# Designing a minibinder against the fibronectin type-III domain of human myomesin-3

Target sequence: PPTNVHASEIREAYVVLAWEEPSPRDRAPLTYSLEKSVIGSGTWEAISSESPVRSPRFAVLDLEKKKSYVFRVRAMNQYGLSDPSEPSEPIALRGP

Starting binder sequence: MLRMLHMMLRAYLRRNPEPDRFDMSDDRLYRLLARIRRAFRRYARRNPAALKRFHEIHNDVMGAMSPREMHNKVVELADHIERVLQ

Structure prediction before any mutation:
């Protein structure tokens, strides 16, 4: 699974997530699935489910102000989908 | 709605023509892209191929690793929207 899921940039309208690939020497193409959870909700929702994410970076849009989230990432290759990463630390949009 | 947002995206690109200096941290661009995604989904809701291609390009913008990559993908997104509006 991917590691070190974190916010590399936190802004008023978006958060940039970054993480480390599970194996830099894997020749199979890697894509990623991202999920978010509102802290306190106990549920996970897919981000980007319409198309796979192809890099270890993703700008997340449409987060609600005043809510805190944790994120997790799964890697996918030709052989299957990994277990999810450890969740990120709490992340919220930047206030004014 | 989508036609106006497309015009706004083209205007943004004209003001920011240099790929290697494209600003990967511009709140205004990300807000515009979010509005475009919502409008495109409504506009092309009965066109699965157009939606699929849109989301592929959009996710590539959100995952771009360099200013040039992001710029080129935003241009590609604008071109796709233009083709669908035709």
């Amino acid at each position: 699974p991917p590691t070190n899921v974190h916010a590399s940039e936190i802004r008023e309208a978006y958060v940039v997530l970054a993480w480390e690939e599970p194996s830099p020497r894997d020749r199979a193409p890697l894509t990623y699935s991202l999920e978010k959870s509102v802290i306190g909700s106990g549920t996970w929702e897919a981000i980007s489910s319409e198309s796979p994410v192809r890099s270890p970076r993703f700008a997340v849009l449409d987060l609600e102000k005043k809510k805190s989230y944790v994120f997790r990432v799964r890697a996918m290759n030709q052989y299957g989908l990994s277990d999810p990463s450890e969740p990120s630390e709490p992340i919220a949009l930047r206030g004014p | 709605m989508l036609r106006m947002l497309h015009m706004m995206l083209r205007a943004y690109l004209r003001r920011n023509p240099e790929p290697d200096r494209f600003d990967m941290s511009d709140d205004r661009l990300y807000r515009l892209l979010a509005r475009i995604r919502r409008a495109f989904r409504r506009y092309a809701r009965r066109n699965p191929a157009a939606l699929k291609r849109f989301h592929e390009i959009h996710n590539d913008v959100m995952g771009a690793m360099s200013p040039r990559e992001m710029h080129n993908k935003v241009v590609e997104l604008a071109d796709h929207i233009e083709r669908v509006l035709q």

All structures here, and all verdicts on whether a change helps, harms or preserves binding, are computed rather than measured.

## Helix 2 and the central contacts

What happens when the binder takes methionine 24 to arginine, tyrosine 30 to histidine, glutamate 56 to alanine and valine 74 to alanine?

The design is far inferior by the score to the start, which remains the running best. Binder Tyr30 originally rests against target Tyr14, Ala59 and Leu61, a largely nonpolar patch that the smaller, more polar histidine may cover poorly. The variant has no reliable pose, so this is only an inference.

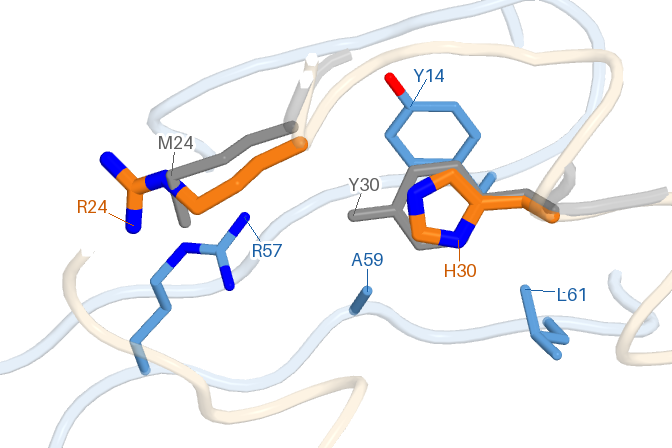
Tyrosine 30 to histidine and methionine 24 to arginine are overlaid on the earlier pose, with old side chains gray, new ones orange, and target Tyr14, Arg57, Ala59 and Leu61 blue. Throughout, dashed lines are the polar contacts of just the one model drawn; a bond that most other predictions lack is treated as absent in the text.

How does the binder fare with arginine 37 to histidine and alanine 64 to tyrosine?

It is inferior by the score. Binder Arg37 forms a salt bridge with target Asp62, which the shorter, mostly neutral histidine scarcely reaches. The new Tyr64 lies against target Arg57 and hydrogen-bonds to it, but the backbone of binder Met62 loses its own bond to that arginine. The losses may outweigh the added packing.

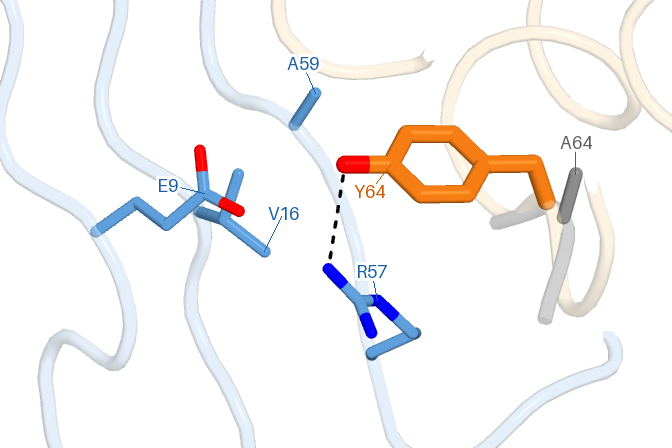
Alanine 64 to tyrosine is shown with target Glu9, Val16, Arg57 and Ala59.

What comes of aspartate 26 to glutamate, arginine 31 to glutamine, glutamate 56 to arginine and methionine 62 to isoleucine?

By the score, this design is far inferior, and its placement is uncertain. In the running best, binder Met62 nestles against target Phe58, Ala59 and Leu61, where a branched isoleucine may fit less well. Glutamine also lacks the charge that pairs binder Arg31 with target Glu12.

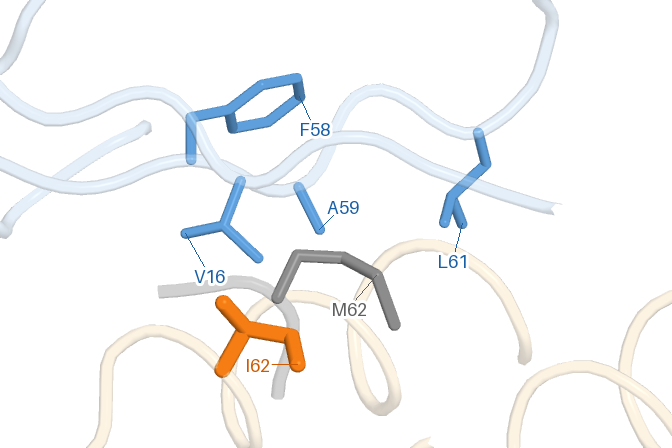
Methionine 62 to isoleucine appears beside target Val16, Phe58, Ala59 and Leu61.

## The loop before helix 2 and the charged edge

Do aspartate 26 to isoleucine and methionine 70 to glycine make a difference?

They leave the design inferior by the score, with no dependable pose. Binder Asp26 only grazes target Tyr14, as binder Met70 does target Arg57, so the contacts explain little. Glycine may destabilize the binder's helix 4.

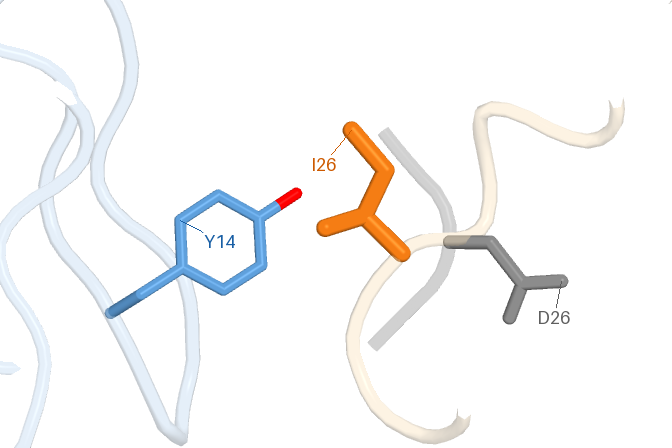
Aspartate 26 to isoleucine is drawn with target Tyr14.

What about aspartate 27 to arginine, arginine 31 to leucine, arginine 37 to threonine and methionine 62 to arginine?

The result is far inferior by the score and cannot be placed with confidence. The original residues at 27, 31 and 37 form salt bridges with target Arg11, Glu12 and Asp62, respectively, and the substitutions reverse or remove their charges. Binder Arg62 would also bring a charge to the nonpolar patch that methionine occupies.

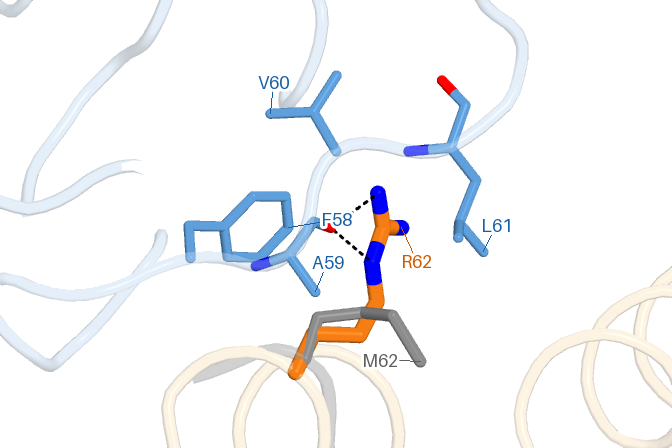
Methionine 62 to arginine is shown with target Phe58, Ala59, Val60 and Leu61.

Where do aspartate 26 to glutamate and aspartate 27 to leucine lead?

They give a design that is inferior by the score. The first substitution keeps its charge, whereas leucine cannot reproduce the salt bridge from binder Asp27 to target Arg11. Losing a polar group at this edge may be the cost, though no trustworthy pose shows it.

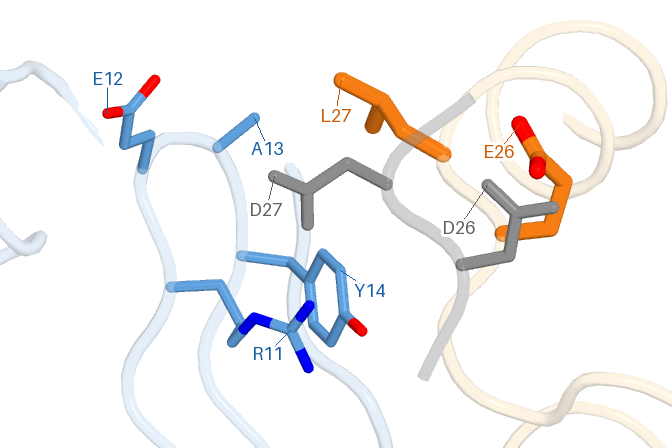
Aspartate 27 to leucine and aspartate 26 to glutamate appear with target Arg11, Glu12, Ala13 and Tyr14.

How do tyrosine 30 to leucine, histidine 55 to leucine and glycine 63 to threonine perform together?

The combination is far inferior by the score, and its pose is unresolved. Leucine replaces both the ring that meets target Tyr14 and the polar histidine beside target Glu50. Threonine adds bulk where binder Gly63 makes a backbone hydrogen bond to target Ser55. Any of these could contribute.

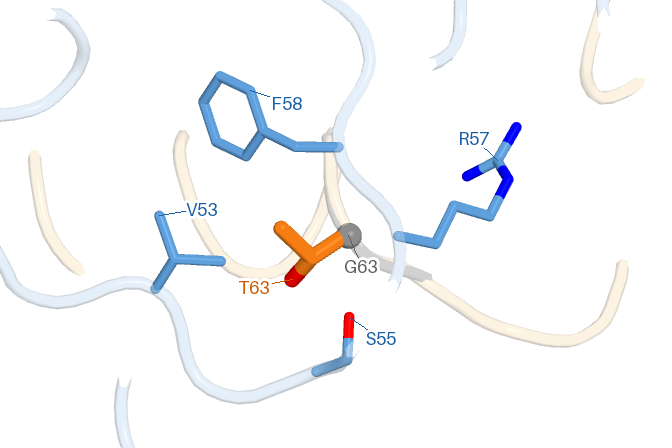
Glycine 63 to threonine is laid onto the earlier pose near target Val53, Ser55, Arg57 and Phe58.

What follows from serine 25 to aspartate, arginine 38 to methionine and glutamate 56 to isoleucine?

By the score, the design is inferior. Binder Ser25 hydrogen-bonds to target Glu9; aspartate instead sets one negative charge beside another, while keeping the backbone bonds to target Arg11 and Tyr14. Binder Met38 gives up the salt bridge to target Asp62, and position 56 stays marginal. Poorer charge matching is the likely explanation.

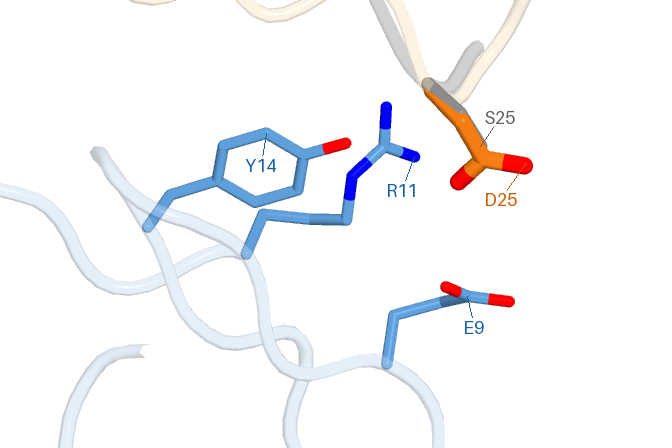
Serine 25 to aspartate is drawn with target Glu9, Arg11 and Tyr14.

What is the effect of aspartate 27 to leucine, tyrosine 30 to isoleucine and arginine 31 to lysine?

This design proves far inferior by the score and has no credible pose. Lysine keeps a positive charge for target Glu12, but the binder loses its acidic partner for target Arg11 and its ring against target Tyr14, Ala59 and Leu61. Hydrophobicity alone may not replace that ring's shape.

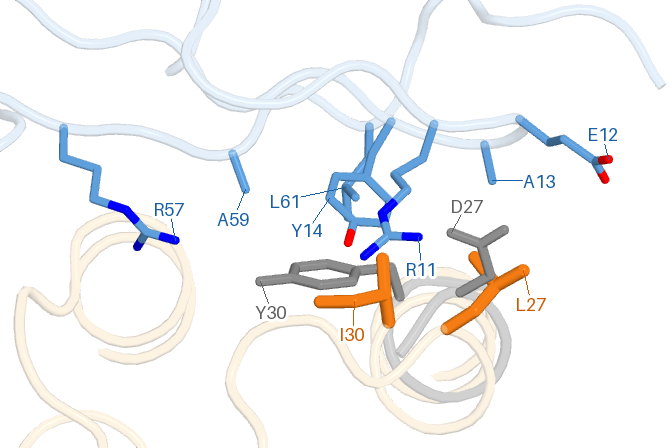
Tyrosine 30 to isoleucine and aspartate 27 to leucine appear with target residues including Arg11, Tyr14, Ala59 and Leu61.

## Helix 3 and the facing target loop

How does the binder respond to aspartate 60 to tyrosine and glycine 63 to tyrosine?

It becomes far inferior by the score, with an uncertain placement. Binder Asp60 only brushes target Arg54, while binder Gly63 brings its backbone close to target Ser55. A large ring may obstruct that approach.

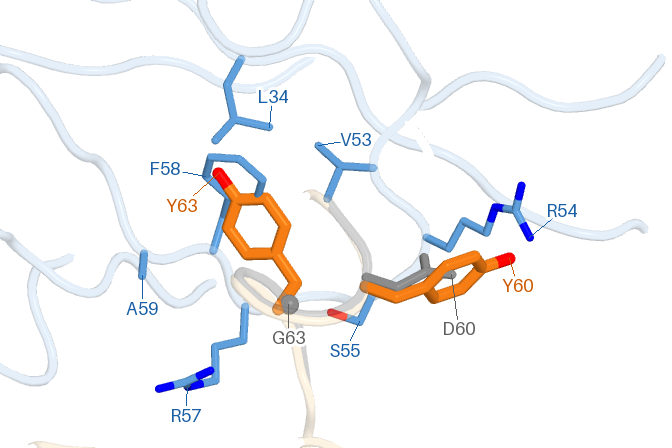
Glycine 63 to tyrosine and aspartate 60 to tyrosine are overlaid on the earlier pose near target Val53, Arg54, Ser55, Arg57 and Phe58.

And what of asparagine 59 to isoleucine with glycine 63 to leucine?

The pair is far inferior by the score and yields no reliable pose. Binder Asn59 touches target Phe58 and hydrogen-bonds to the backbone of target Ser51, a bond that isoleucine's side chain cannot make. Crowding at binder position 63 is again possible.

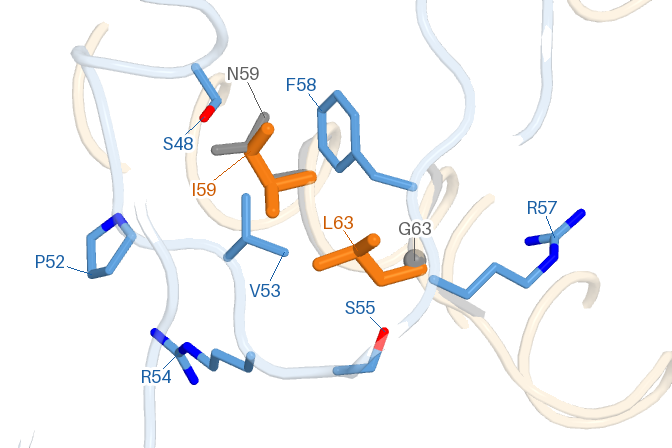
Asparagine 59 to isoleucine and glycine 63 to leucine are laid onto the earlier pose near target Ser48, Val53, Ser55 and Phe58.

What do aspartate 27 to glutamate and asparagine 59 to histidine bring?

The design is superior by the score and becomes the running best, carrying both substitutions forward. The longer binder Glu27 trades the salt bridge with target Arg11 for hydrogen bonds to the backbone of target Glu12 and Ala13. It lies against both and against target Tyr14, though still near Glu12's negative charge. Binder His59 keeps the contacts with target Ser51 and Phe58 and extends to target Ser48 and Glu50. Either substitution could account for the gain.

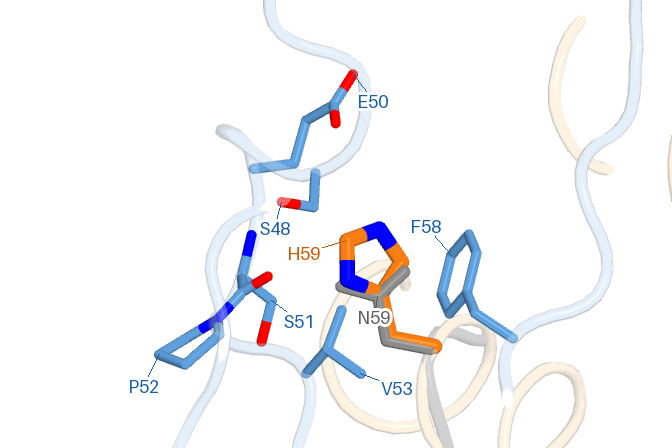
Asparagine 59 to histidine is shown with target Ser48, Glu50, Ser51 and Phe58.

## Around the nonpolar patch

What results from methionine 24 to tyrosine, glutamate 27 to asparagine, arginine 37 to glutamine and alanine 64 to isoleucine?

Against the new running best, the design is far inferior by the score. Asparagine may be too short for the bonds that binder Glu27 makes, and glutamine cannot form a salt bridge with target Asp62. Without a dependable pose, the effect of the bulkier loop residues is unclear.

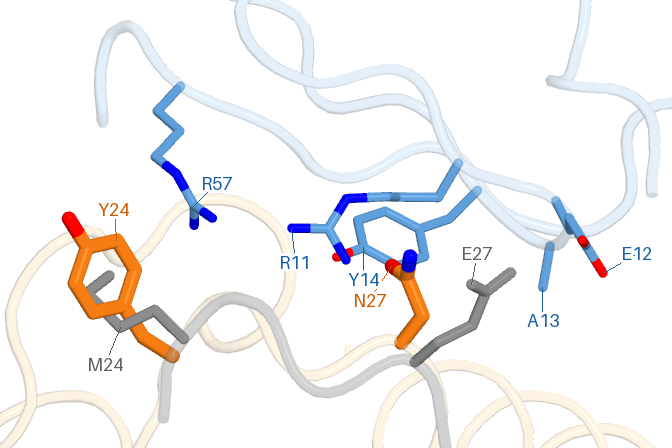
Glutamate 27 to asparagine and methionine 24 to tyrosine are overlaid on the earlier pose beside target Glu12, Ala13, Tyr14 and Arg57.

How do serine 25 to tyrosine, tyrosine 30 to tryptophan and arginine 31 to proline turn out?

By the score they are far inferior, and the pose is unresolved. Proline removes the salt bridge to target Glu12 and probably distorts helix 2. The larger rings may also fit poorly where binder Ser25 bonds to target Glu9 and where binder Tyr30, in the running best, bonds to target Arg57.

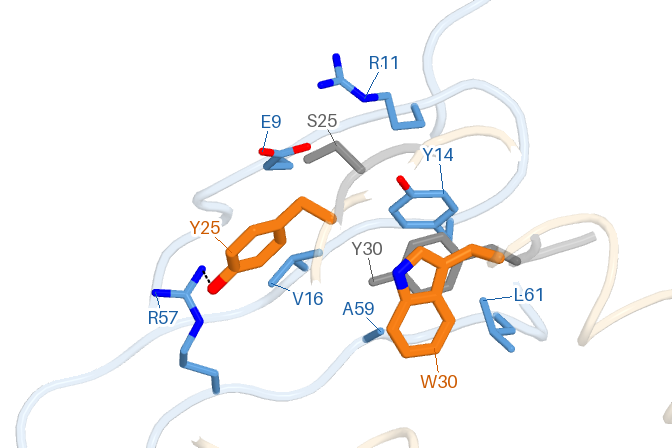
Serine 25 to tyrosine and tyrosine 30 to tryptophan appear with target Glu9, Tyr14, Arg57 and Leu61.

What changes with leucine 33 to methionine and glycine 63 to threonine?

The design is far inferior by the score. Binder Met33 just reaches target Leu61, and binder Thr63 keeps the backbone bond to target Ser55 while adding contact with target Val53 and Phe58. Elsewhere, binder His59 loses target Glu50, and target Arg54 loses both its salt bridge with binder Asp60 and its unfavorable closeness to binder Lys73. Added bulk may shift helix 3 against the target loop.

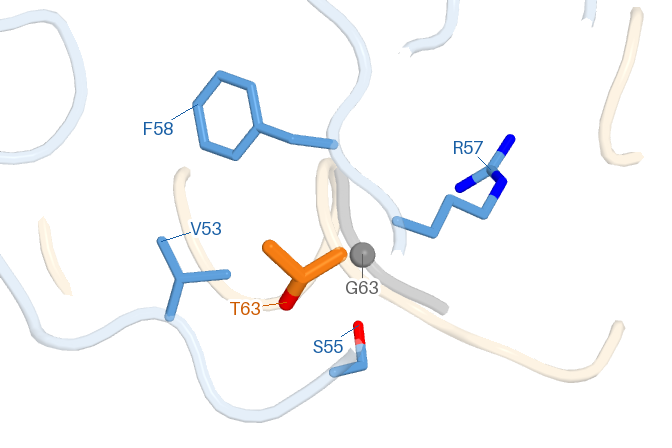
Glycine 63 to threonine is drawn with target Val53, Ser55, Arg57 and Phe58.

Where do arginine 38 to leucine, histidine 58 to arginine and methionine 62 to alanine leave the binder?

It is far inferior by the score and cannot be placed reliably. Alanine would leave a gap against target Phe58, Ala59 and Leu61, and binder Arg58 would put a charge near that leucine. The salt bridge from binder Arg38 to target Asp62 is also forfeited.

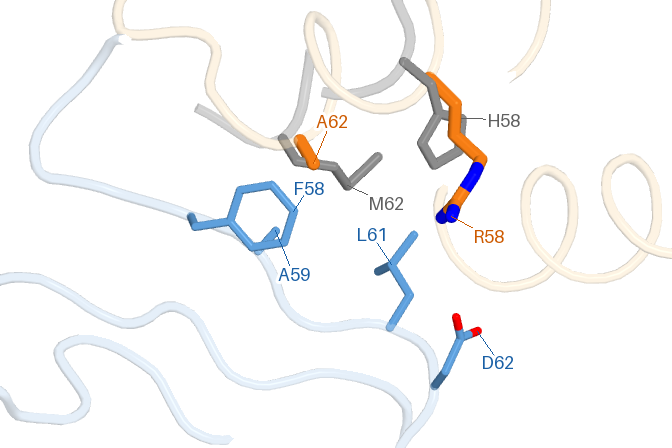
Methionine 62 to alanine and histidine 58 to arginine appear with target Phe58, Ala59, Leu61 and Asp62.

What happens with lysine 52 to arginine, histidine 58 to phenylalanine and valine 74 to alanine?

This design is superior by the score, and all three substitutions pass into the running best. Binder His58 only skims target Leu61, whereas phenylalanine settles against it, matching one nonpolar surface to another. That is a plausible source of the gain, although binder positions 52 and 74, which have no stable target contact before or after, could act indirectly.

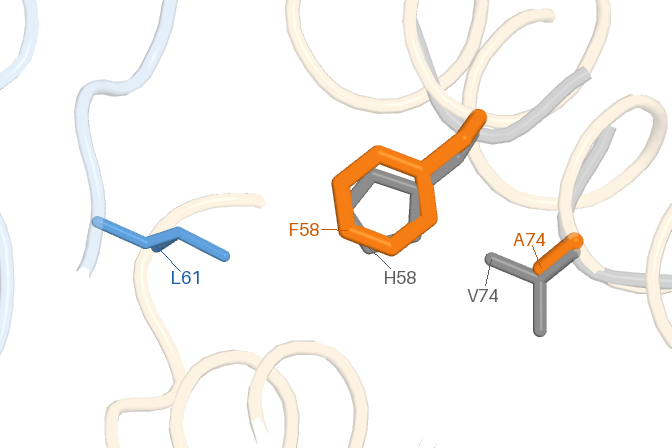
Histidine 58 to phenylalanine and valine 74 to alanine are shown with target Leu61.

## The polar rim

What comes of alanine 11 to glycine, aspartate 23 to asparagine, glutamate 56 to glutamine and histidine 59 to asparagine?

By the score, the result is superior, and it becomes the running best with all four substitutions. The restored binder Asn59 packs less widely than histidine but hydrogen-bonds to the backbone of target Ser48 and Ser51. Binder Arg37 also gains a bond to target Ser48. Binder Gln56 stays peripheral, and positions 11 and 23 make no lasting contact. The added hydrogen bonds may help, but no substitution is tested alone.

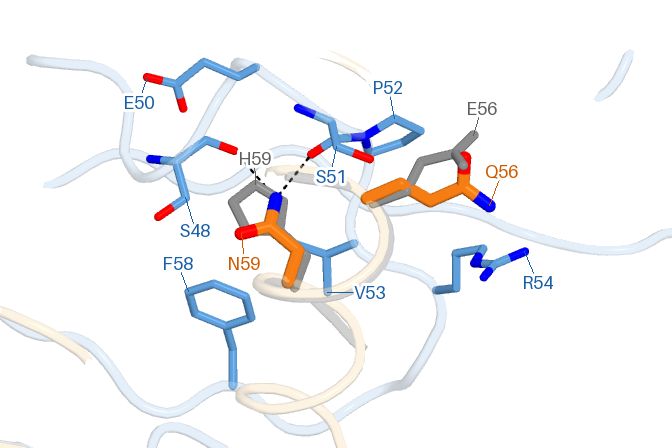
Histidine 59 to asparagine and glutamate 56 to glutamine appear with target Ser48, Glu50, Ser51, Arg54 and Phe58.

How does the binder fare with arginine 37 to alanine and glutamine 56 to tyrosine?

It is far inferior by the score, with no trustworthy pose. Alanine cannot maintain binder Arg37's links to target Ser48 and Asp62. Since binder Gln56 only grazes target Ser51 and Arg54, the missing arginine seems the likelier cause, though tyrosine may contribute.

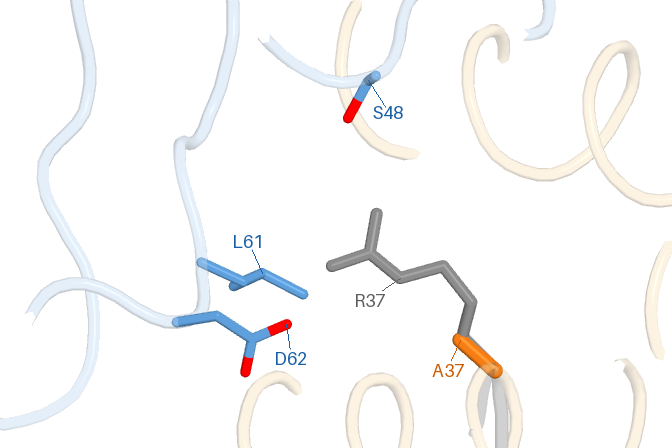
Arginine 37 to alanine is laid onto the earlier pose beside target Ser48, Leu61 and Asp62.

## The whole interface

The best design overall is far superior to the start by the score, and its interface is predicted with confidence. It carries alanine 11 to glycine, aspartate 23 to asparagine, aspartate 27 to glutamate, lysine 52 to arginine, glutamate 56 to glutamine, histidine 58 to phenylalanine and valine 74 to alanine. Position 59 is back to its original asparagine.

Final binder sequence: MLRMLHMMLRGYLRRNPEPDRFNMSDERLYRLLARIRRAFRRYARRNPAALRRFHQIFNDVMGAMSPREMHNKAVELADHIERVLQ

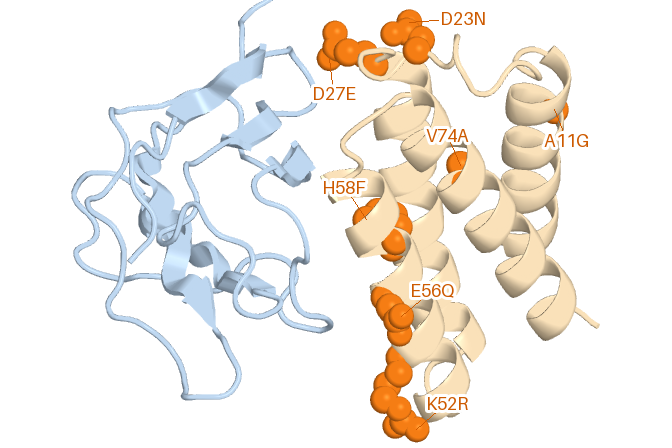
The final complex shows the target in pale blue and the binder in pale orange, with side chains that differ from the start as orange spheres.

Because substitutions always come in groups, preferences at single positions are inferences. The predictions favor a nonpolar center: binder Tyr30 against target Tyr14, Ala59 and Leu61, a flexible Met62 against target Phe58, Ala59 and Leu61, and phenylalanine at binder position 58 against target Leu61.

Around that center, they favor polar side chains of suitable reach and charge. Binder Ser25 bonds to target Glu9, while binder Glu27 and Asn59 bond to the backbone of target loops. Binder Arg31 pairs with target Glu12, and binder Arg37 and Arg38 with target Asp62. The final model also pairs binder Arg41 with target Glu50 and binder Asp60 with target Arg54. Small residues at binder positions 63 and 64 suit the close backbone approach to target Ser55 and Arg57.

The predictions disfavor designs that replace binder Tyr30 or Met62, enlarge Gly63, strip the arginines from the contact face of helix 2, or set an acidic side chain beside target Glu9.